Designing a minibinder against a putative pre-16S rRNA nuclease

The target is a putative pre-16S rRNA nuclease from Peptostreptococcaceae. Its binding site combines a loop rich in leucine and methionine, a short stretch of strand and neighbouring helices.

Target sequence: MRRILGLDIGDKRIGIAVSDLLGMMAQPLYTLTRKSTKEAINEIAEIIQKEDIKQVVVGLPKNMDSSEGIQAKRTRDFSQLLLEKTNSNIEIIYCDERLTSKMARQSLSHMKLAKAKEKKLIDTAAAVHILQGYLDSKK

The binder has 79 residues and meets this site mainly through two helices.

Starting sequence: GLTSREHKEQLRSLRGGIAYFAANVKRFPDDGDYRALYEFHKEWLARYKAALAEAKRLHAEQRARHRAAGLDPSNSDLQ

The predicted pose of the binder on its target:
């Protein structure tokens, strides 16, 4: 049994979550603040190696008609670079976040955000929702 | 089923999640600007506690099956 990684890939920050060995629960890991795409890929690849990750669940922002816009393309481009960095030793699993994750993120975004730390908690919560949705779909 | 080592790691991971969410429940007040963060962490704390109980139940069930089959129930791979 291997842990599964969950990613909420944004332009400025990436929320990161990881599963337990039985795939019961997503656990927040942290939020990565992006300095460059290369550095973000390297940091995530190090997590993948350290935790012996073979599956990475990535939230895919689709339009309500199931079409994919620019944000989905950026997500897929980032994921392709991650595959290349890991020598294609991982499986990328895209999960649709249109309803559940968007609603949870909207609830959290109505908060007054006093500190950058609180913004990072929102991003890790989004990654937890993405990964947990996948884990629940396997049950 | 999990080996004894994997079971210990599973419990450690679930207990780590409980600790994380419990700390954040205490950190954020259940009112005003922080209500959504509080509710999120409270919900996940409850889910983690249930998951820990289920992980323990699955392990105990595995040990009971091995005991009924005549396997050594104290084998470290079956904790």
């Amino acid at each position: 049994m291997r842990r599964i990684l969950g990613l909420d890939i944004g332009d400025k920050r990436i929320g990161i979550a990881v599963s337990d060995l039985l795939g019961m629960m997503a656990q927040p890991l942290y939020t990565l603040t992006r300095k460059s795409t290369k550095e973000a890929i390297n940091e995530i690849a190090e997590i993948i190696q350290k935790e012996d990750i073979k599956q990475v669940v990535v939230g895919l922002p689709k339009n309500m008609d199931s079409s994919e816009g620019i944000q989905a393309k950026r997500t897929r481009d980032f994921s392709q670079l991650l595959l290349e960095k890991t020598n294609s030793n991982i499986e990328i699993i895209y999960c649709d976040e249109r309803l559940t994750s968007k609603m949870a993120r909207q609830s959290l975004s109505h908060m007054k955000l006093a500190k950058a730390k609180e913004k990072k908690l929102i991003d890790t919560a989004a990654a937890v929702h993405i990964l947990q949705g996948y884990l629940d779909s396997k049950k | 089923g999990l080996t004894s080592r994997e079971h210990k790691e599973q419990l450690r991971s679930l207990r780590g999640g409980i600790a994380y969410f419990a700390a954040n429940v205490k950190r954020f007040p259940d009112d005003g600007d922080y209500r959504a963060l509080y509710e999120f962490h409270k919900e996940w704390l409850a889910r983690y506690k249930a998951a820990l109980a289920e992980a323990k139940r699955l392990h105990a069930e595995q040990r009971a099956r091995h005991r009924a089959a005549g396997l050594d129930p104290s084998n470290s791979d079956l904790q």

All structures and binding outcomes here are predicted by computation, and none is a laboratory measurement. Each round ranks a variant against the template, meaning the best design so far. Edits and numbered "positions" always belong to the binder.

Round 1. The edits are L to S at position 14, where the first helix rests on target D20 and M25, and A to L at position 36, where the second meets target S107, L108 and M111. Were the binder to take on both, the predicted result would be a large loss of binding. No reliable pose emerges. Lost hydrophobic packing or new crowding could be responsible, but the edits cannot be separated.

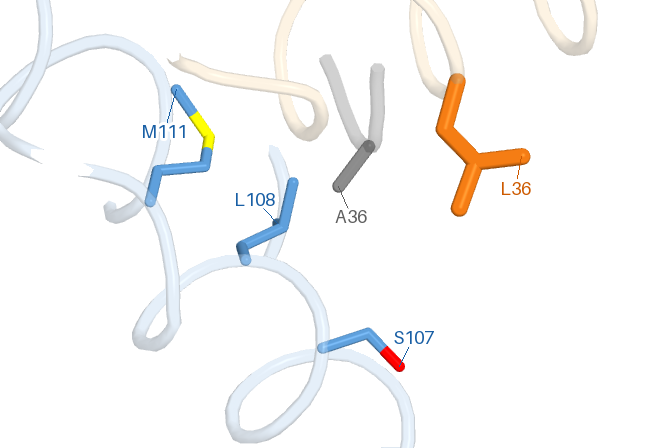
A to L at position 36, overlaid on the earlier pose, with the old side chain gray, the new one orange and target S107, L108 and M111 blue. The close-ups each come from a single predicted structure, whose polar contacts are dashed; the discussion ignores those that don't recur across predictions.

Round 2. The first-helix glutamine at position 10 hydrogen-bonds to target D20 and the backbone of L21 and L22. Q to H here: predicted binding down against the template. Histidine keeps the D20 bond and touches target L22 and M24, but loses the backbone bonds, suggesting that its ring substitutes poorly for an amide.

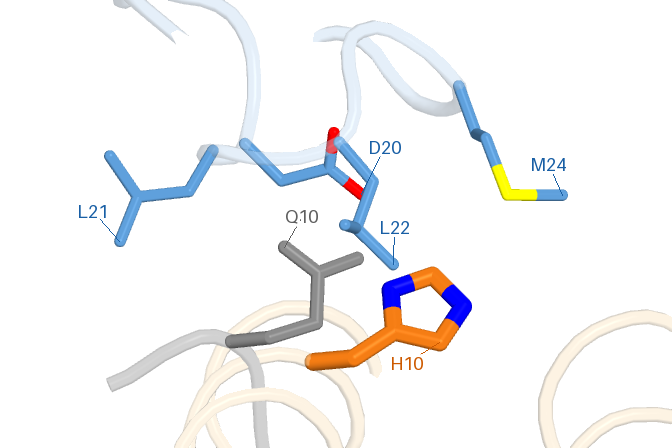
Q to H at position 10, with target D20, L21, L22 and M24.

Round 3. F to L at position 40 replaces a second-helix ring lying against target A125 and H129. For this binder, the edit is predicted to hinder binding. Leucine only grazes H129, probably because it is too small to cover the same surface.

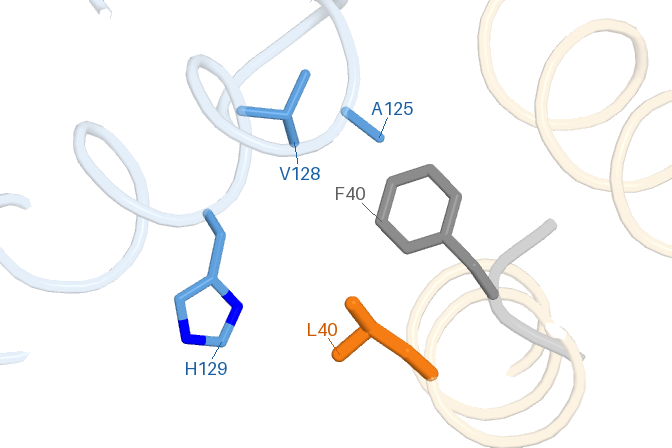
F to L at position 40, with target A125, V128 and H129.

Round 4. G to A at position 16 adds a methyl group where the first helix brushes target Q27. In predicted binding, the variant is essentially unchanged, and the template stays. Alanine finds no lasting contact, which may explain the indifference.

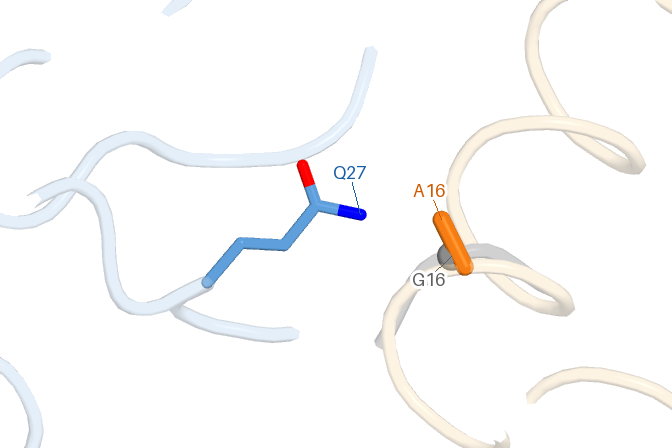
G to A at position 16, with target Q27.

Round 5. D to Q at position 33 removes the charge from a loop residue resting on target K112. Modelled binding is largely unaffected, and the edit is not kept. Glutamine only skims target M111 and K112, so the original contact seems to contribute little.

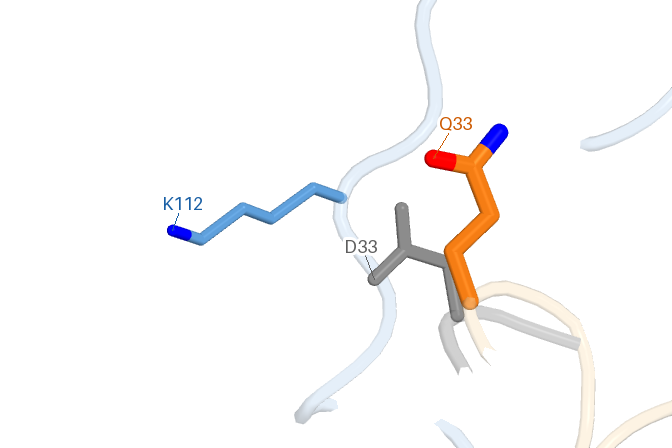
D to Q at position 33, with target K112.

Round 6. The second helix takes Y to F at position 48 and A to Q at position 51. Both old residues touch target M25, and the tyrosine also packs against Q27 and hydrogen-bonds to the backbone of A26 and Q27. The pair is expected to weaken the complex. Packing persists at both positions, but phenylalanine lacks the hydroxyl for those bonds. That loss, the added bulk at position 51, or both may matter.

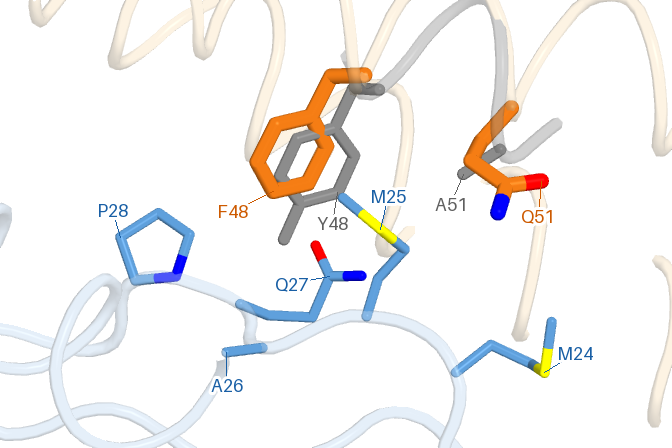
Y to F at position 48 and A to Q at position 51, with target M24 through P28.

Round 7. G to N at position 16, in faint contact with target Q27, accompanies D to Y at position 33, against target K112. Were the binder to adopt both, predicted binding would fall steeply. The binder cannot be placed with confidence, so no contacts explain the result.

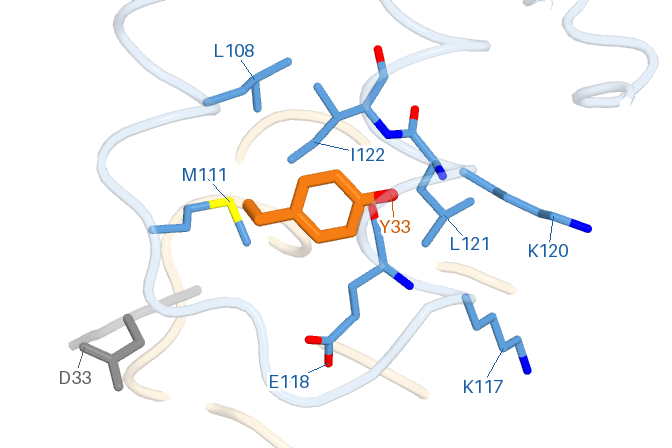
D to Y at position 33, overlaid on the earlier pose, with target residues including M111, E118 and L121.

Round 8. The first-helix asparagine at position 24 just reaches target L121. N to Y here: computed binding about level, with the template retained. Tyrosine settles against L121 while binder A36 loses target M111, so gain and loss may cancel.

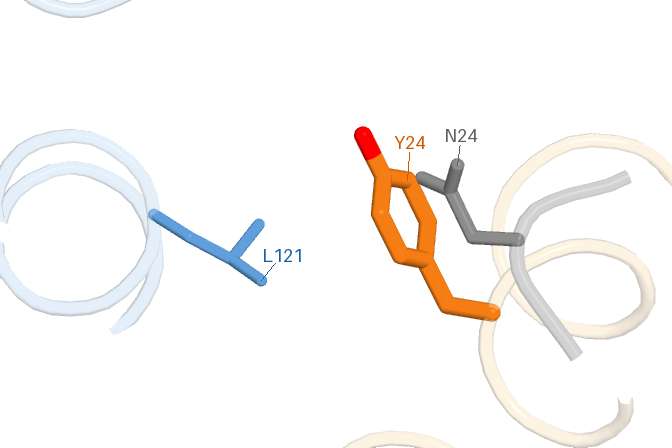
N to Y at position 24, with target L121.

Round 9. G to P at position 16 replaces the glycine that grazes target Q27. For this binder, the edit is predicted to hinder binding severely. There is no dependable pose. Proline lacks a backbone amide hydrogen and probably disrupts the helix at a spot where alanine is tolerated.

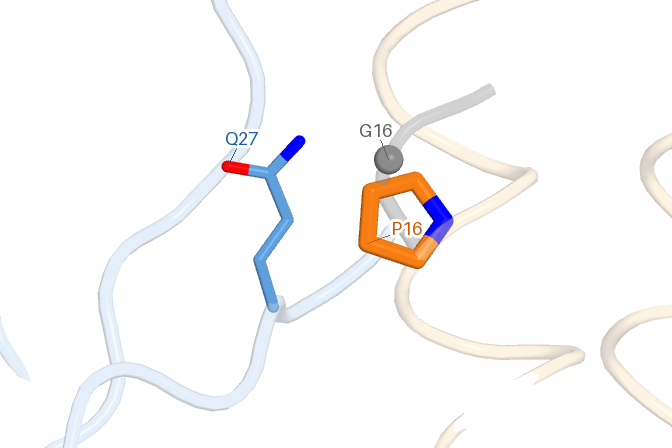
G to P at position 16, with target Q27.

Round 10. W to M at position 44 replaces a large second-helix ring touching target M25, V128, H129 and Q132. In predicted binding, the variant is improved, and it becomes the template. Methionine keeps only M25, while binder R27 and Y34 gain packing on target L121 and M111, respectively. Tryptophan may be too bulky to let the rest of the binder seat well.

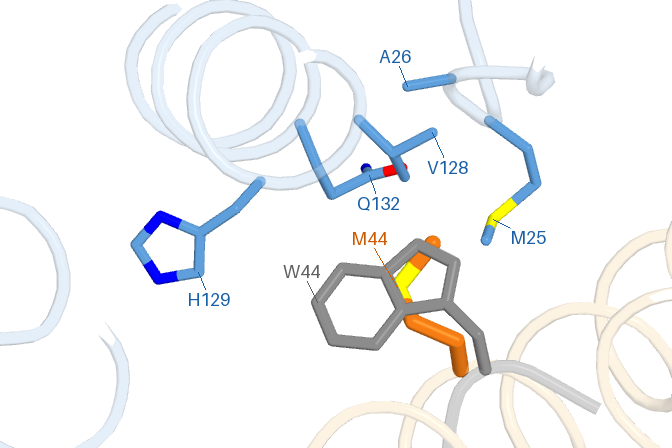
W to M at position 44, with target M25, V128, H129 and Q132.

Round 11. M to F at position 44 puts a ring in place of the methionine on target M25. Modelled binding is about the same, so methionine stays. Phenylalanine reaches target V128 and Q132 as well as M25, but binder R27 loses target L121. Either side chain apparently fits better than the larger tryptophan.

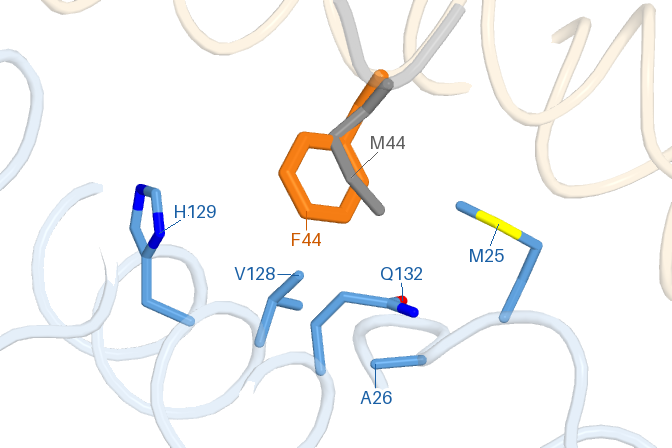
M to F at position 44, with target M25, V128, H129 and Q132.

Round 12. S to K at position 13 alters a first-helix residue whose backbone hydrogen-bonds to target Q27. The edit is expected to weaken the complex. Lysine lies against Q27 but brings its positive charge near target R3, making repulsion a likely cause.

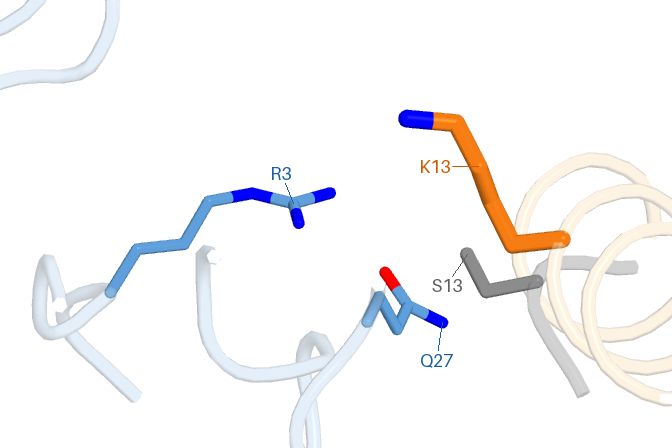
S to K at position 13, with target R3 and Q27.

Round 13. A to V at position 51 enlarges a side chain resting on target M25. Were the binder to accept it, the predicted loss of binding would be large. Valine still touches M25, but contacts shift along the first helix, where binder E9, Q10 and S13 each lose an interaction. A branched side chain may tilt the binder, consistent with the variant carrying a bulkier glutamine in round 6.

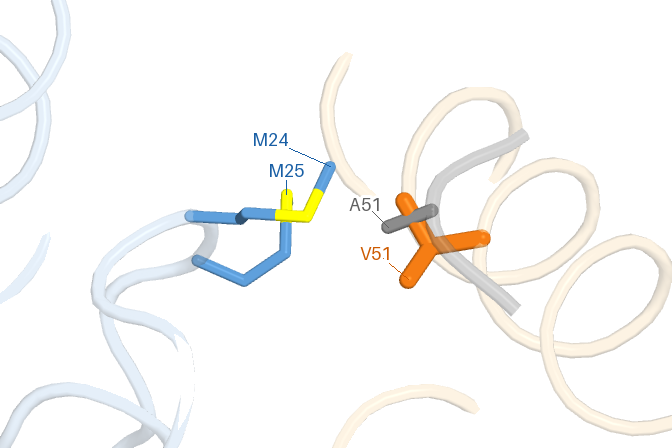
A to V at position 51, with target M24 and M25.

Round 14. The template's glutamine at position 10 touches target D20 and L22, and hydrogen-bonds to D20 and the L21 backbone. Q to N here: predicted binding up, giving a new template. Asparagine keeps both bonds and packs against D20 and L21, while binder L14 regains D20. The shorter amide may let the helix sit closer to this loop.

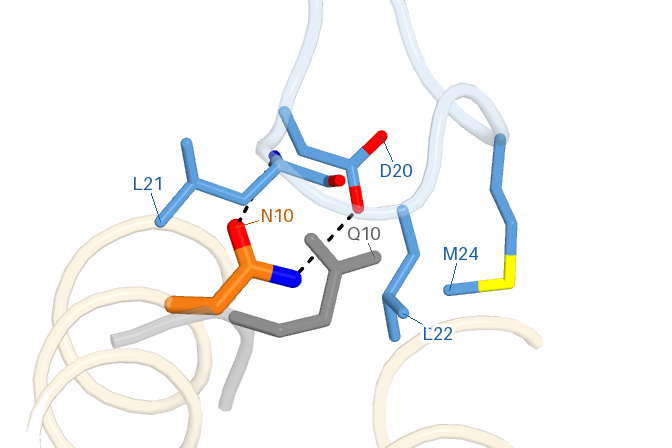
Q to N at position 10, with target D20, L21, L22 and M24.

Round 15. The second helix takes A to W at position 36, now against target M103, and H to Y at position 41, which grazes target A125. For this binder, the pair is predicted to be roughly neutral and is not carried forward. Tryptophan lies on target A104 and L108, and tyrosine brushes L121. There seems to be room for both rings, with little net benefit.

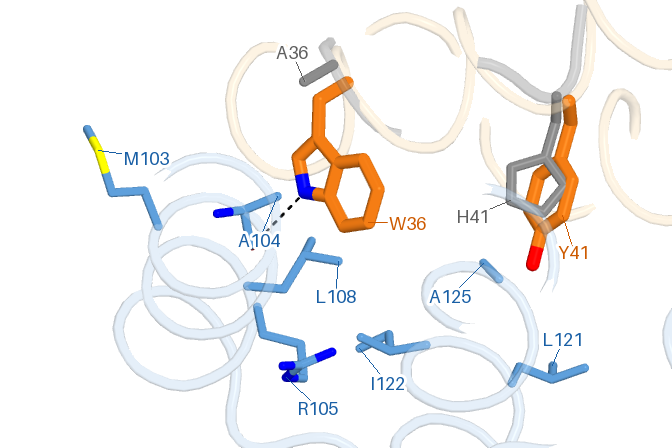
A to W at position 36 and H to Y at position 41, with target residues including M103, A104, L108, L121 and A125.

Round 16. D to L at position 33, now touching target H110, comes with M to V at position 44, which meets target M25 and Q132. In predicted binding, the variant is badly impaired, and its pose is uncertain. Valine is short and a poor helix former, but the loop edit could equally be responsible.

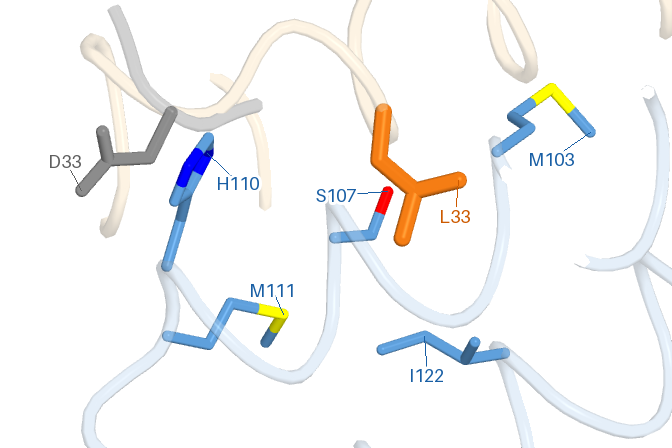
D to L at position 33, overlaid on the earlier pose, with target residues including S107, H110 and M111.

Round 17. E to F at position 6 replaces a glutamate lying against target L21, early in the first helix. Modelled binding suffers greatly. Phenylalanine touches target M1, L21 and L22, but binder L2 loses L21 and L22, and binder L58 loses L22. The ring may displace leucines that already cover this patch.

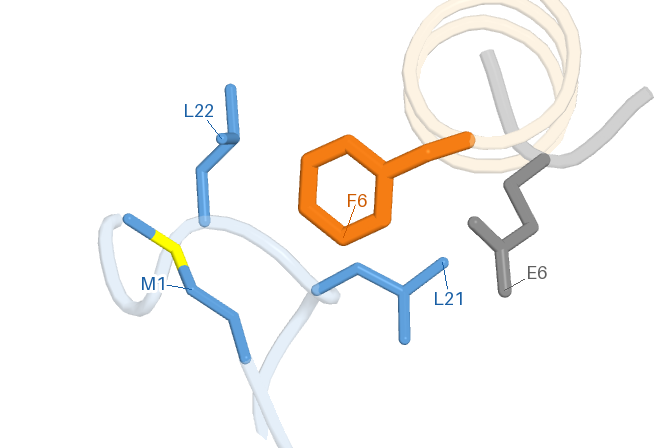
E to F at position 6, with target M1, L21 and L22.

Round 18. H to L at position 41 replaces the histidine that scarcely reaches target A125. The edit is expected to weaken the complex sharply, and no trustworthy pose remains. So slight a contact does not explain this. Since tyrosine is tolerated in round 15, a polar ring here may support the binder's own structure.

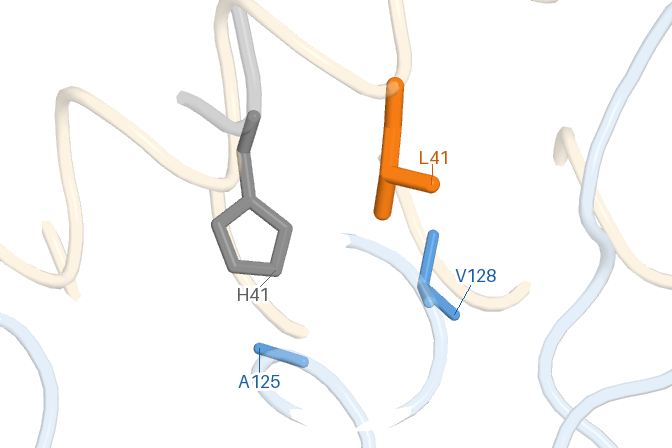
H to L at position 41, overlaid on the earlier pose, with target A125 and V128.

Round 19. The edits are G to T at position 17, where the first helix skims target Q27, and Y to S at position 48, where tyrosine packs against target M25 and Q27 and bonds to the backbone of A26 and Q27. Were the binder to take on both, predicted binding would improve, so this becomes the template. Threonine hydrogen-bonds to Q27 and packs against Q27 and P28, while serine keeps only M25. Threonine may take over the hold on the strand as tyrosine vacates it, though neither edit is tested alone.

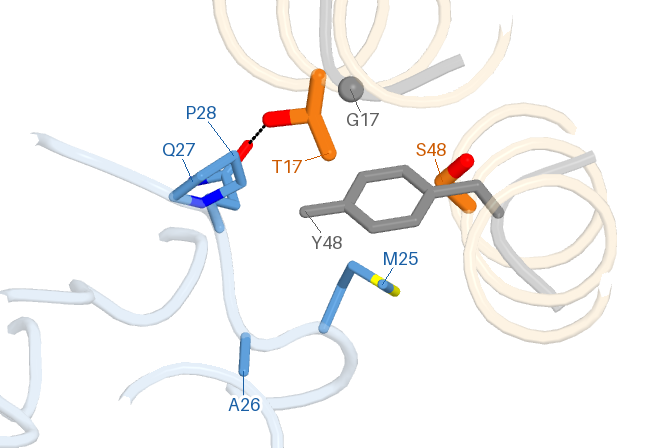
G to T at position 17 and Y to S at position 48, with target M25, A26, Q27 and P28.

This last template is the best design overall. It carries N10, T17, M44 and S48, ranks far above the start in predicted binding, and has a confidently modelled interface.

Final sequence: GLTSREHKENLRSLRGTIAYFAANVKRFPDDGDYRALYEFHKEMLARSKAALAEAKRLHAEQRARHRAAGLDPSNSDLQ

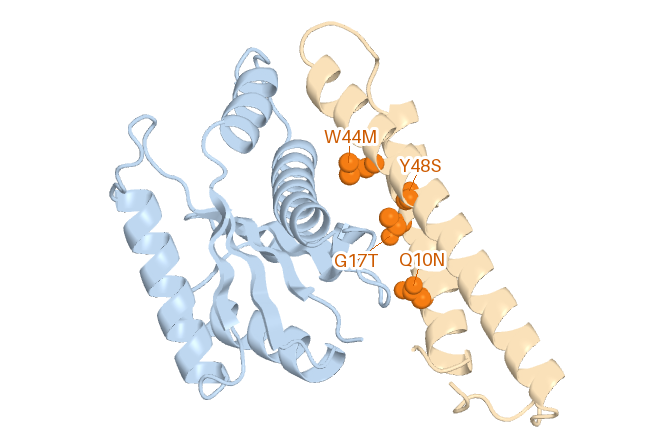
The final complex, with the target pale blue, the binder pale orange and side chains that differ from the start as orange spheres.

Along the first helix, the predictions favor compact polar groups flanked by hydrophobic packing. A short amide at position 10 suits target D20 and the L21 backbone, and binder E9 forms a salt bridge with target R3. Binder S13 and T17 hydrogen-bond to target Q27, with T17 favored in company with serine at position 48. Around them, binder L14, Y20 and F21 cover target M25 and P28, while binder L2 and L58 cover the target's L21 and L22 patch.

Along the second helix, the predictions favor matched size: phenylalanine at position 40 against target A125, V128 and H129, methionine or phenylalanine at position 44 against target M25 and V128, and alanine at position 51 beside the methionine loop. Binder R47 adds a salt bridge with target D136. They disfavor phenylalanine at position 6, histidine at 10, lysine at 13, proline at 16, leucine at 40 or 41, tryptophan at 44 and valine at 51. A side chain that touches more of this target need not improve predicted binding, especially when other contacts are lost in exchange.